Student: How does an antibody grip a site crowded with lysines and an arginine, whose side chains are charged at the tip but greasy along the stem?

Tutor: It can pair the tips with acids, lay nonpolar groups along the stems, or hydrogen-bond to the backbone beneath. That is the choice posed by this largely helical site on a bacterial DUF4188 domain-containing protein. All structures and binding outcomes here are predictions, with no measurements behind them.

Student: The target is: MVKNICYNQNMFIHVVLFEVKPGEVAKYRKDSLMWARHTKKAGGFAAYHTMKRYGFKDQYASVYQWAKKSDHDRFMRKYHDWLVAKSKAKVKVLGYYNLKAIDGLENNC

The starting Fv is: VH: QVQLVQSGAEVKKPGASVKVSCKAFGYFSKFSNTHWVRQAPGQGLEWVGWISSDDPEANYAQKFQGRVTMTRDTSISTAYMELSRLRSDDTAVYYCARLIRVETRSIIWGQGTMVTVSS VL: DIQMTQSPSSVSASVGDRVTIACRASESISDDLNWYQQRPGKAPQLLIYAADTLQSGVPSRFSGSGSGTDFTLTINSLQPEDFATYYCQQYKTLSSTFGGGTKLEIK

A model of the two together, with the target as the first chain:
């Protein structure tokens, strides 16, 4: 009997945490959607969310979900510099978080 | 502090090849690719291509397709550009450049490498 | 490749003058355009990206405008350090190209 796996065992999440001053928020959101549209076309893309961080002033996260890390890395090798060049908002990167699923339980399983 | 340091000047004959190095000092993201730009004496800037810092994936300007090869050695943080079948009009200063994104985006340039192709 | 045409090829001006430099793309590049300053014997330095966004540390006398095929760099109230060569660069695609340059000389 083959075991059913209820989550993507290779799921990779890339998070960039930003400080975005109020005057830059509109540009940051536009930049984030521009990045998301390009990532959506790439193999292995699963989801993207622009998130505001609770409990912290002026902090936002850009959260990308990929089928696996190699999908993210392949996209970034080709498009990172190009998409940075297209980005207009002046933001401060507070951190990068690169996470692989090791356990999971997903709805509709 | 970040810095790009290039190999020294080279004199070559037509038909030869040249390999220019670009060593990175300080932190660069592995997704900050190495771009190569050249400038003939008294002339404008010309984009040659870029190579991934993570994998030997590269993108070359159409003019150089088939004559340029970009490589890297991640163990010594060094990118290379090799141009083959040299001609006199390949005489130029060759620059490497990399994007960084500390608080705002910035481009870091190497000091340039003069390549002279003459008989 | 997308061709970039700069004009004029050179311009003579005095300290305090306003100078405008033009760049035209052979096809629409949206706002995917950089402006660089290059002083003699030095590597280029980024002034403006995304057509109109000033690089950090660049004086406000520099401004960029345009979209599509026609772009301008404007320098208000020229300073002695502004006498240099200026280049535009498109990055609409992964294959980039530069304009031919505009040399800004002291009158």
């Amino acid at each position: 009997m083959v075991k059913n796996i209820c989550y993507n065992q290779n799921m990779f999440i890339h998070v960039v945490l930003f400080e975005v001053k109020p005057g830059e928020v509109a540009k940051y959101r536009k930049d984030s959607l521009m990045w998301a549209r390009h990532t959506k076309k790439a193999g292995g893309f699963a989801a993207y969310h622009t998130m505001k961080r609770y409990g912290f002033k002026d902090q936002y996260a850009s959260v990308y979900q990929w089928a696996k890390k190699s999908d993210h890395d392949r996209f970034m090798r080709k498009y990172h510099d190009w998409l940075v060049a297209k980005s207009k908002a002046k933001v401060k990167v507070l951190g990068y978080y690169n996470l692989k699923a090791i356990d999971g339980l997903e709805n509709n399983c | 502090q970040v810095q790009l340091v290039q190999s020294g000047a080279e004199v070559k004959k037509p038909g030869a090849s040249v390999k220019v190095s670009c060593k990175a000092f300080g932190y660069f993201s592995k997704f900050s690719n190495t771009h190569w730009v050249r400038q003939a004496p008294g002339q404008g800037l010309e984009w040659v291509g870029w190579i991934s810092s993570d994998d030997p994936e590269a993108n070359y300007a159409q003019k150089f397709q088939g004559r340029v090869t970009m490589t890297r050695d991640t163990s010594i943080s060094t990118a290379y550009m090799e141009l083959s079948r040299l001609r006199s009009d390949d005489t130029a200063v060759y620059y490497c450049a990399r994007l960084i994104r500390v608080e705002t985006r910035s481009i870091i340039w190497g000091q340039g490498t003069m390549v002279t192709v003459s008989s | 490749d997308i061709q970039m045409t700069q004009s004029p090829s050179s311009v003579s001006a005095s300290v305090g003058d306003r100078v405008t430099i033009a760049c035209r793309a052979s096809e629409s590049i949206s706002d995917d355009l950089n402006w660089y300053q290059q002083r003699p014997g030095k590597a280029p330095q980024l002034l403006i990206y995304a057509a109109d966004t000033l690089q950090s540390g660049v004086p406000s006398r520099f401004s960029g405008s345009g979209s599509g095929t026609d772009f301008t760099l404007t320098i208000n109230s020229l300073q002695p350090e502004d006498f240099a060569t200026y280049y535009c660069q498109q990055y609409k695609t992964l294959s980039s190209t530069f304009g031919g340059g505009t040399k800004l000389e002291i009158k």

Tutor: Numbering is sequential along each chain. Antibody residues are marked heavy or light, and unmarked ones belong to the target. Each trial is compared with the baseline, the best design so far.

Student: What does light Y49→D do?

Tutor: Predicted binding is reduced. The framework tyrosine grazes A85, S87, K88 and K90, whereas aspartate makes no lasting contact, and light D52 loses its salt bridge to K88. Nearby lysines apparently do not suffice to make an acid useful.

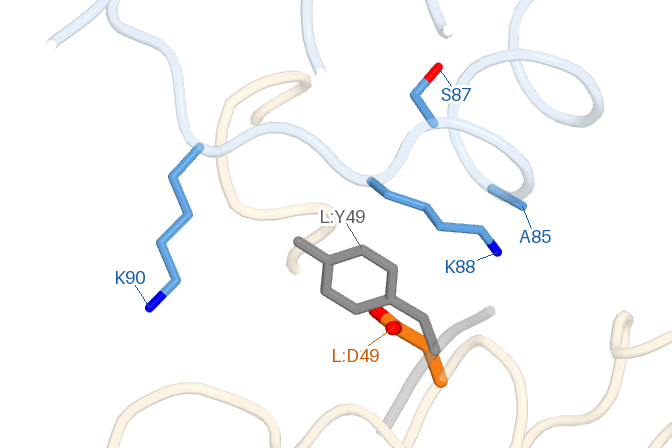
Light Y49→D near A85, S87, K88 and K90, with the old side chain gray, the new one orange and target residues blue. Only one of the repeated predictions is pictured each time, with dashes for its possible hydrogen bonds; the text goes by what most predictions agree on, which may be fewer bonds.

Student: And heavy W50→Y, in CDR-H2?

Tutor: The modelled interface deteriorates. Tryptophan brushes R77 and K78, tyrosine only K78. Hydrogen bonds from heavy N33 to R77 and heavy H35 to D81 also disappear, so the larger ring may support its neighbors.

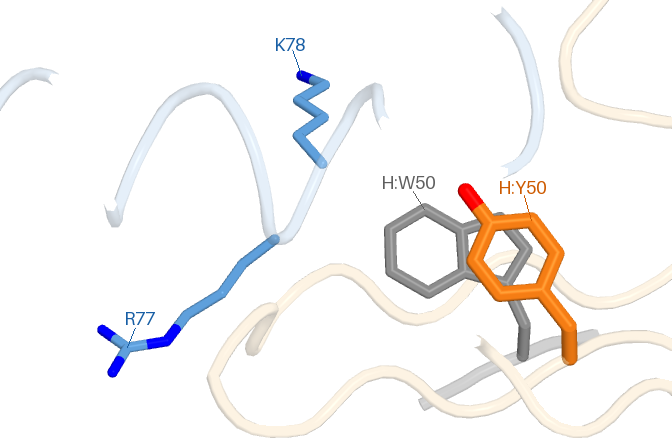
Heavy W50→Y beside R77 and K78.

Student: What about heavy F31→H, in CDR-H1?

Tutor: It is predicted to bind worse. Phenylalanine lies across H72, D73, M76, R77 and H80; histidine keeps only M76 and H80, and heavy K30 loses its salt bridge to D73. The smaller ring probably covers this helix too poorly.

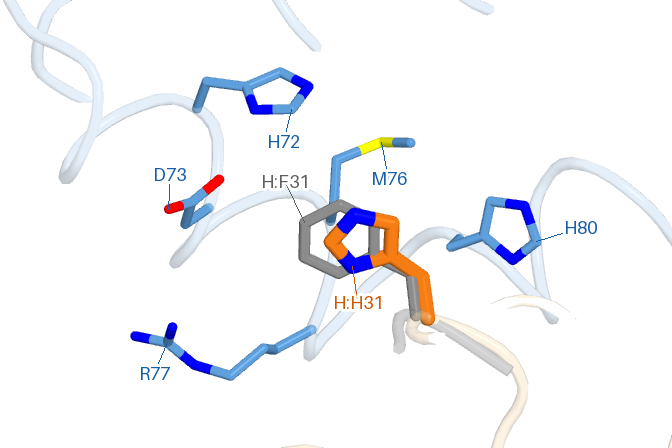
Heavy F31→H with H72, D73, M76, R77 and H80.

Student: How does heavy N33→Q fare in the same loop?

Tutor: The modelled interface improves, making this the baseline. Asparagine hydrogen-bonds to the backbone of R77. Glutamine, one methylene longer, bonds to the backbones of both R77 and K78 and rests against D81. That reach seems to outweigh the hydrogen bonds lost at heavy F31 and heavy H35.

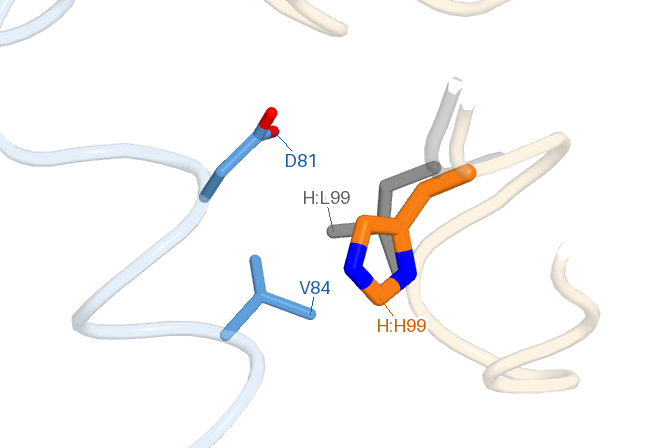
Heavy L99→H near D81 and V84.

Student: And heavy L99→H?

Tutor: That trial comes before the glutamine mutation and is compared with the starting design: predicted binding is reduced, so it is not kept. This CDR-H3 leucine touches D81 and V84, while histidine keeps only D81. A polar ring is probably a poorer partner for valine. The baseline going forward carries only heavy N33→Q.

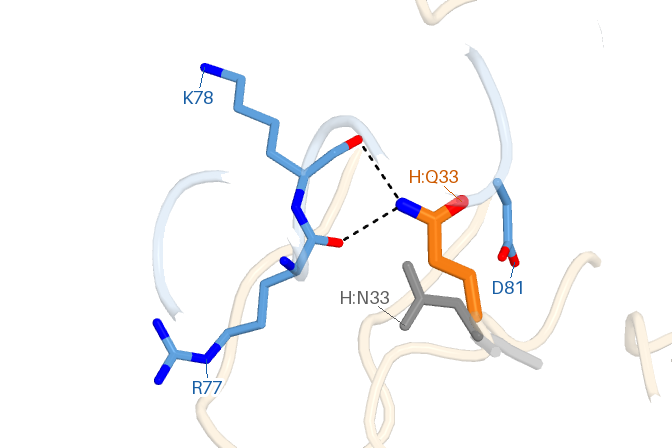
Heavy N33→Q with R77, K78 and D81.

Student: What happens with heavy S52→A?

Tutor: Predicted binding is essentially unchanged, so serine stays. Either small residue sits against R77, and heavy D55 loses its salt bridge to that arginine at no evident cost.

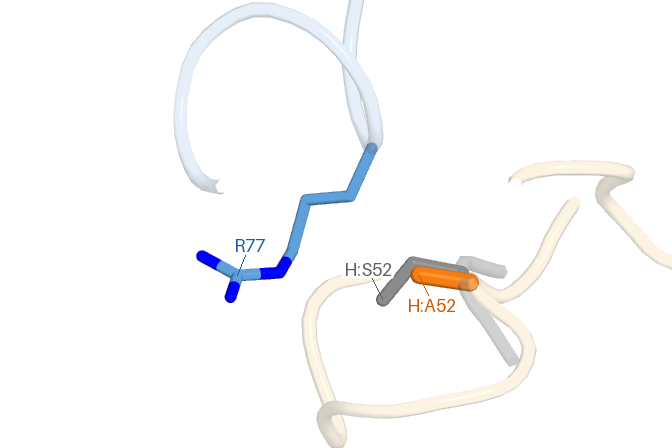
Heavy S52→A beside R77.

Student: And heavy R105→L, in CDR-H3?

Tutor: It is predicted to bind better and joins the baseline. Arginine hydrogen-bonds to the backbones of V84 and S87; leucine simply rests on A85. Heavy T104 now meets K90 and light T53 meets K88, though other contacts with V84 and K92 go. Removing a positive charge near so many lysines may be what helps.

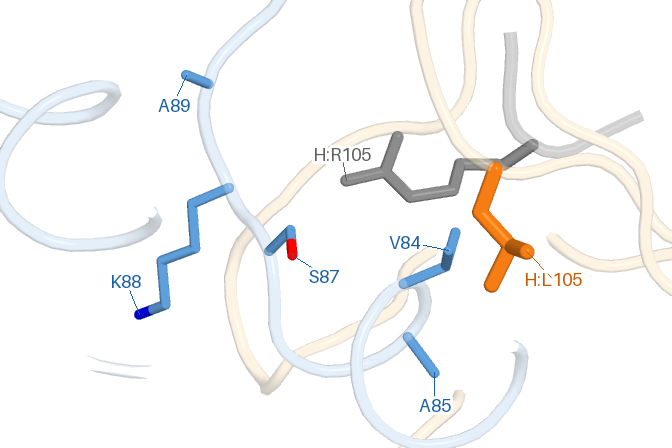
Heavy R105→L with V84, A85, S87, K88 and A89.

Student: What about heavy E103→M, two residues away?

Tutor: Predicted binding is about the same, and the baseline stands. Glutamate only skims A89, K90 and V91. Methionine lies along K90, V91 and K92 and adds a backbone hydrogen bond to V91, yet these extra contacts bring no clear gain.

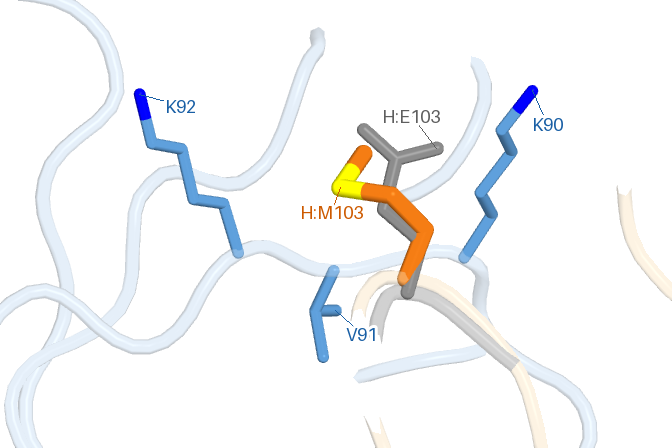
Heavy E103→M beside K90, V91 and K92.

Student: How about heavy S32→Y + heavy D55→W + light D52→W + light T53→Y?

Tutor: The combination is computed to be unfavorable. Heavy Y32, like the serine, hardly reaches D81, while light Y53 keeps K88 and adds K27. Heavy W55 still touches R77 but cannot form the salt bridge, and light W52 loses K88 altogether. Giving up two charge pairs may hurt, but no mutation is isolated.

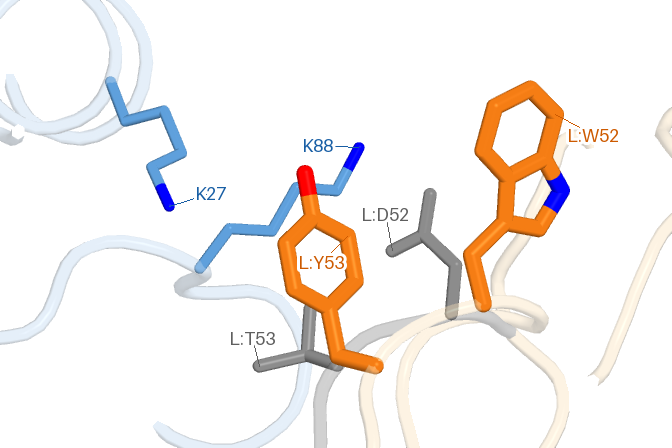
Light T53→Y + light D52→W near K27 and K88.

Student: And heavy F31→Y + heavy Q33→N + heavy D54→G + light K92→D?

Tutor: Together they reduce predicted binding. Heavy Y31 gains a hydrogen bond to D73, but heavy N33 falls short of the K78 backbone and heavy G54 gives up a salt bridge to R77. Light position 92 only grazes W82 either way. Undoing the earlier glutamine gain is a plausible cause, though the effects cannot be separated.

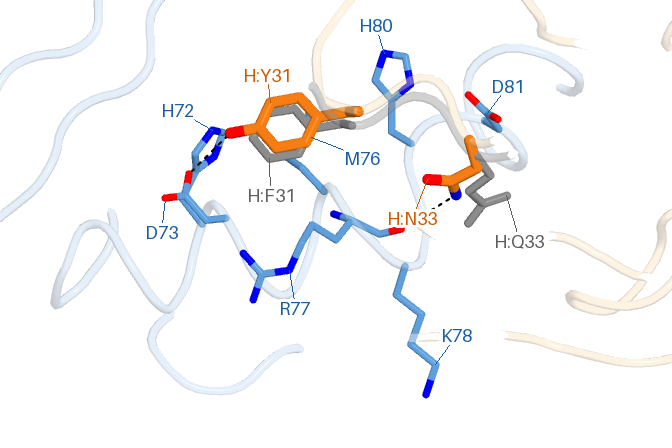
Heavy F31→Y + heavy Q33→N with D73, R77, K78, H80 and D81.

Student: What does light L94→Y do in CDR-L3?

Tutor: The modelled interface deteriorates. Leucine nestles among K78, Y79 and W82, but tyrosine retains only Y79, and heavy-chain contacts with R77 and K78 are lost too. The long, flat ring probably fits less well than a branched chain.

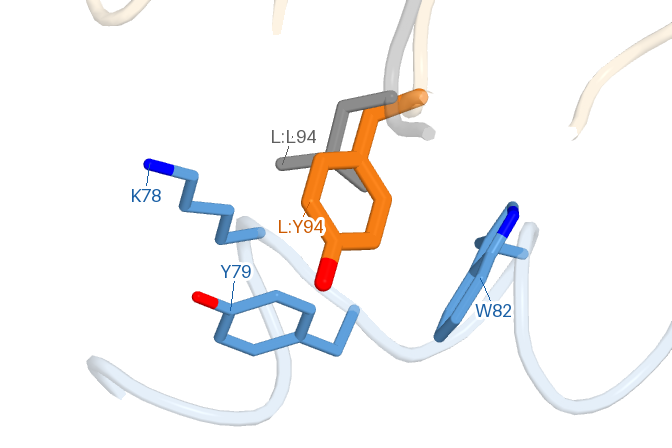
Light L94→Y with K78, Y79 and W82.

Student: And heavy D54→Q?

Tutor: There is no clear change in predicted binding, so aspartate remains. Glutamine keeps touching R77 without the salt bridge, suggesting that this charge is dispensable, perhaps because heavy D55 also pairs with R77.

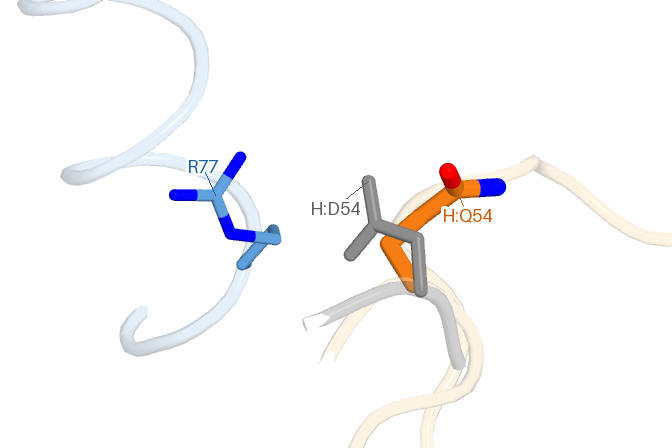
Heavy D54→Q beside R77.

Student: What about heavy F31→Y alone?

Tutor: Predicted binding holds about level, and phenylalanine stays. Tyrosine still covers M76, R77 and H80, and trades close contact with H72 and D73 for hydrogen bonds to them. Either six-membered ring seems to serve.

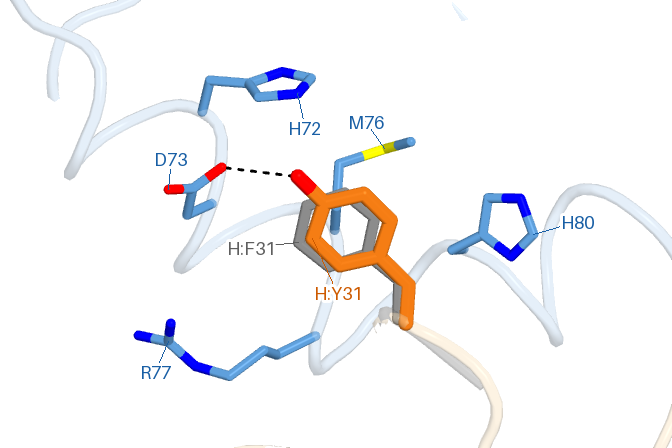
Heavy F31→Y with H72, D73, M76, R77 and H80.

Student: How does light A50→F fare in CDR-L2?

Tutor: It is predicted to bind worse. Alanine touches only K88, while phenylalanine spreads from A85 to K88. However, heavy L99 shifts off D81, heavy T104 leaves K90, and heavy E57 loses its salt bridge to K78. The added bulk may displace the heavy chain.

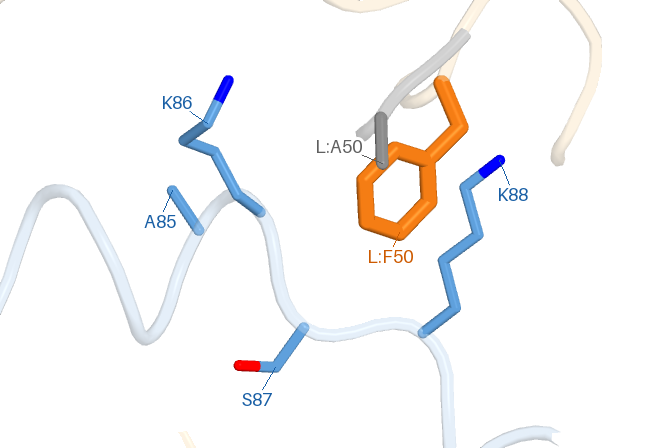
Light A50→F with A85, K86, S87 and K88.

Student: And heavy T104→V?

Tutor: Predicted binding is about unchanged, so threonine is retained. The two similarly shaped residues both lean on K90, implying that the hydroxyl matters little.

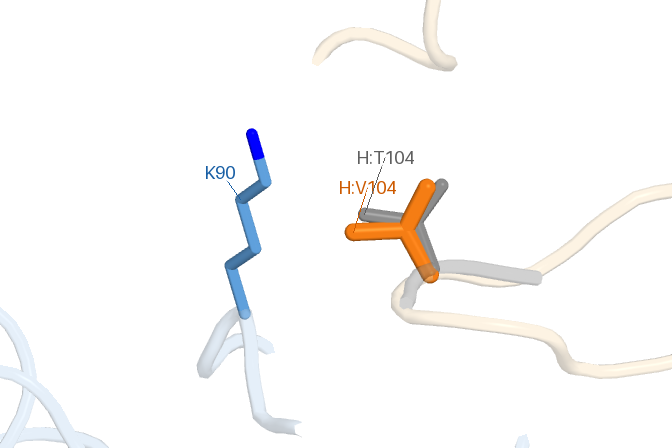
Heavy T104→V beside K90.

Student: What happens with heavy E57→W, in CDR-H2?

Tutor: It is computed to be roughly neutral and is not kept. Glutamate lies against K78 and pairs with its charge, while tryptophan only lies against it. The broad ring may compensate for the missing salt bridge.

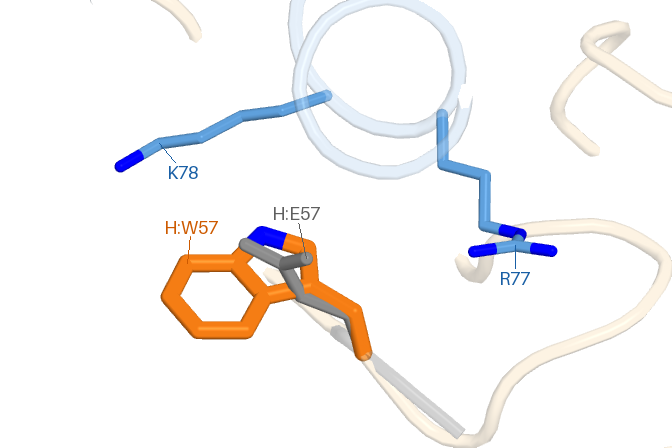
Heavy E57→W near R77 and K78.

Student: What about heavy S29→Y + heavy A58→T + heavy E103→M + light Q55→A?

Tutor: Predicted binding is improved, and all four enter the baseline. Heavy Y29 settles on M76 and H80, where serine merely brushes H80. Heavy M103 again lines K90, V91 and K92, and the other two positions make no lasting contact before or after. Since methionine alone is neutral, the tyrosine is a tempting explanation, but no trial isolates it.

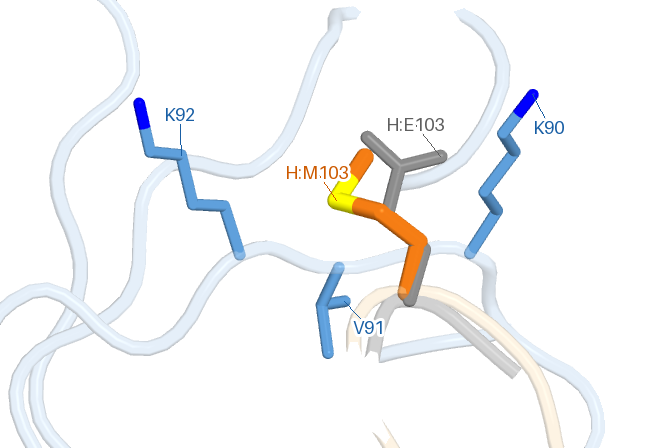
Heavy E103→M with K90, V91 and K92.

Student: And light Y91→F, in CDR-L3?

Tutor: Predicted binding stays about the same, so tyrosine remains. Phenylalanine loses the hydrogen bond to the A85 backbone but keeps its own backbone bond to W82, and its ring touches A85 and K86 instead of W82 and A85. The hydroxyl appears optional.

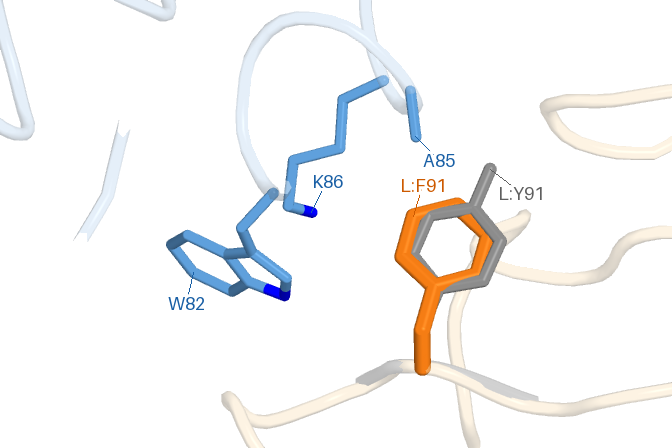
Light Y91→F with W82, A85 and K86.

Student: Which design is best overall?

Tutor: The one carrying heavy S29→Y + heavy N33→Q + heavy A58→T + heavy E103→M + heavy R105→L + light Q55→A. It is predicted to bind far better than the start, and its interface is modelled with confidence.

Its sequence is: VH: QVQLVQSGAEVKKPGASVKVSCKAFGYFYKFSQTHWVRQAPGQGLEWVGWISSDDPETNYAQKFQGRVTMTRDTSISTAYMELSRLRSDDTAVYYCARLIRVMTLSIIWGQGTMVTVSS VL: DIQMTQSPSSVSASVGDRVTIACRASESISDDLNWYQQRPGKAPQLLIYAADTLASGVPSRFSGSGSGTDFTLTINSLQPEDFATYYCQQYKTLSSTFGGGTKLEIK

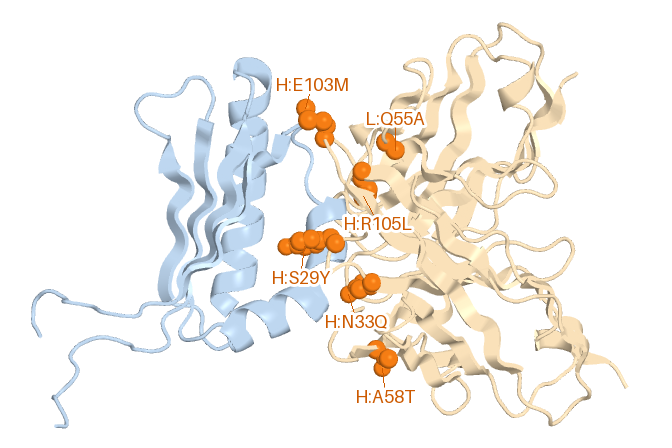
The whole final complex, with the target pale blue, the antibody pale orange and side chains that differ from the start as orange spheres.

Student: So what does this target want from a binder?

Tutor: Along the stretch from D73 to D81, the predictions favor phenylalanine or tyrosine at heavy 31, glutamine at heavy 33 to reach the backbone, and tryptophan at heavy 50 beside K78. Tyrosine at heavy 29 and methionine at heavy 103 are favored only as part of a group. Leucine is preferred to the alternatives tried at heavy 99, heavy 105 and light 94, facing D81, A85 and the patch around W82.

Acids meet the basic residues: heavy D54 and heavy D55 pair with R77, heavy E57 with K78, light D32 with K86, and light D31 and light D52 with K88. Losing the charge at heavy 54 or heavy 57 alone is tolerated.

The predictions disfavor histidine at heavy 31 or heavy 99, aspartate in place of light Y49, and bulky rings at light 50 or light 94. They favor side chains that fit without disturbing their neighbors over those that merely touch more of the target.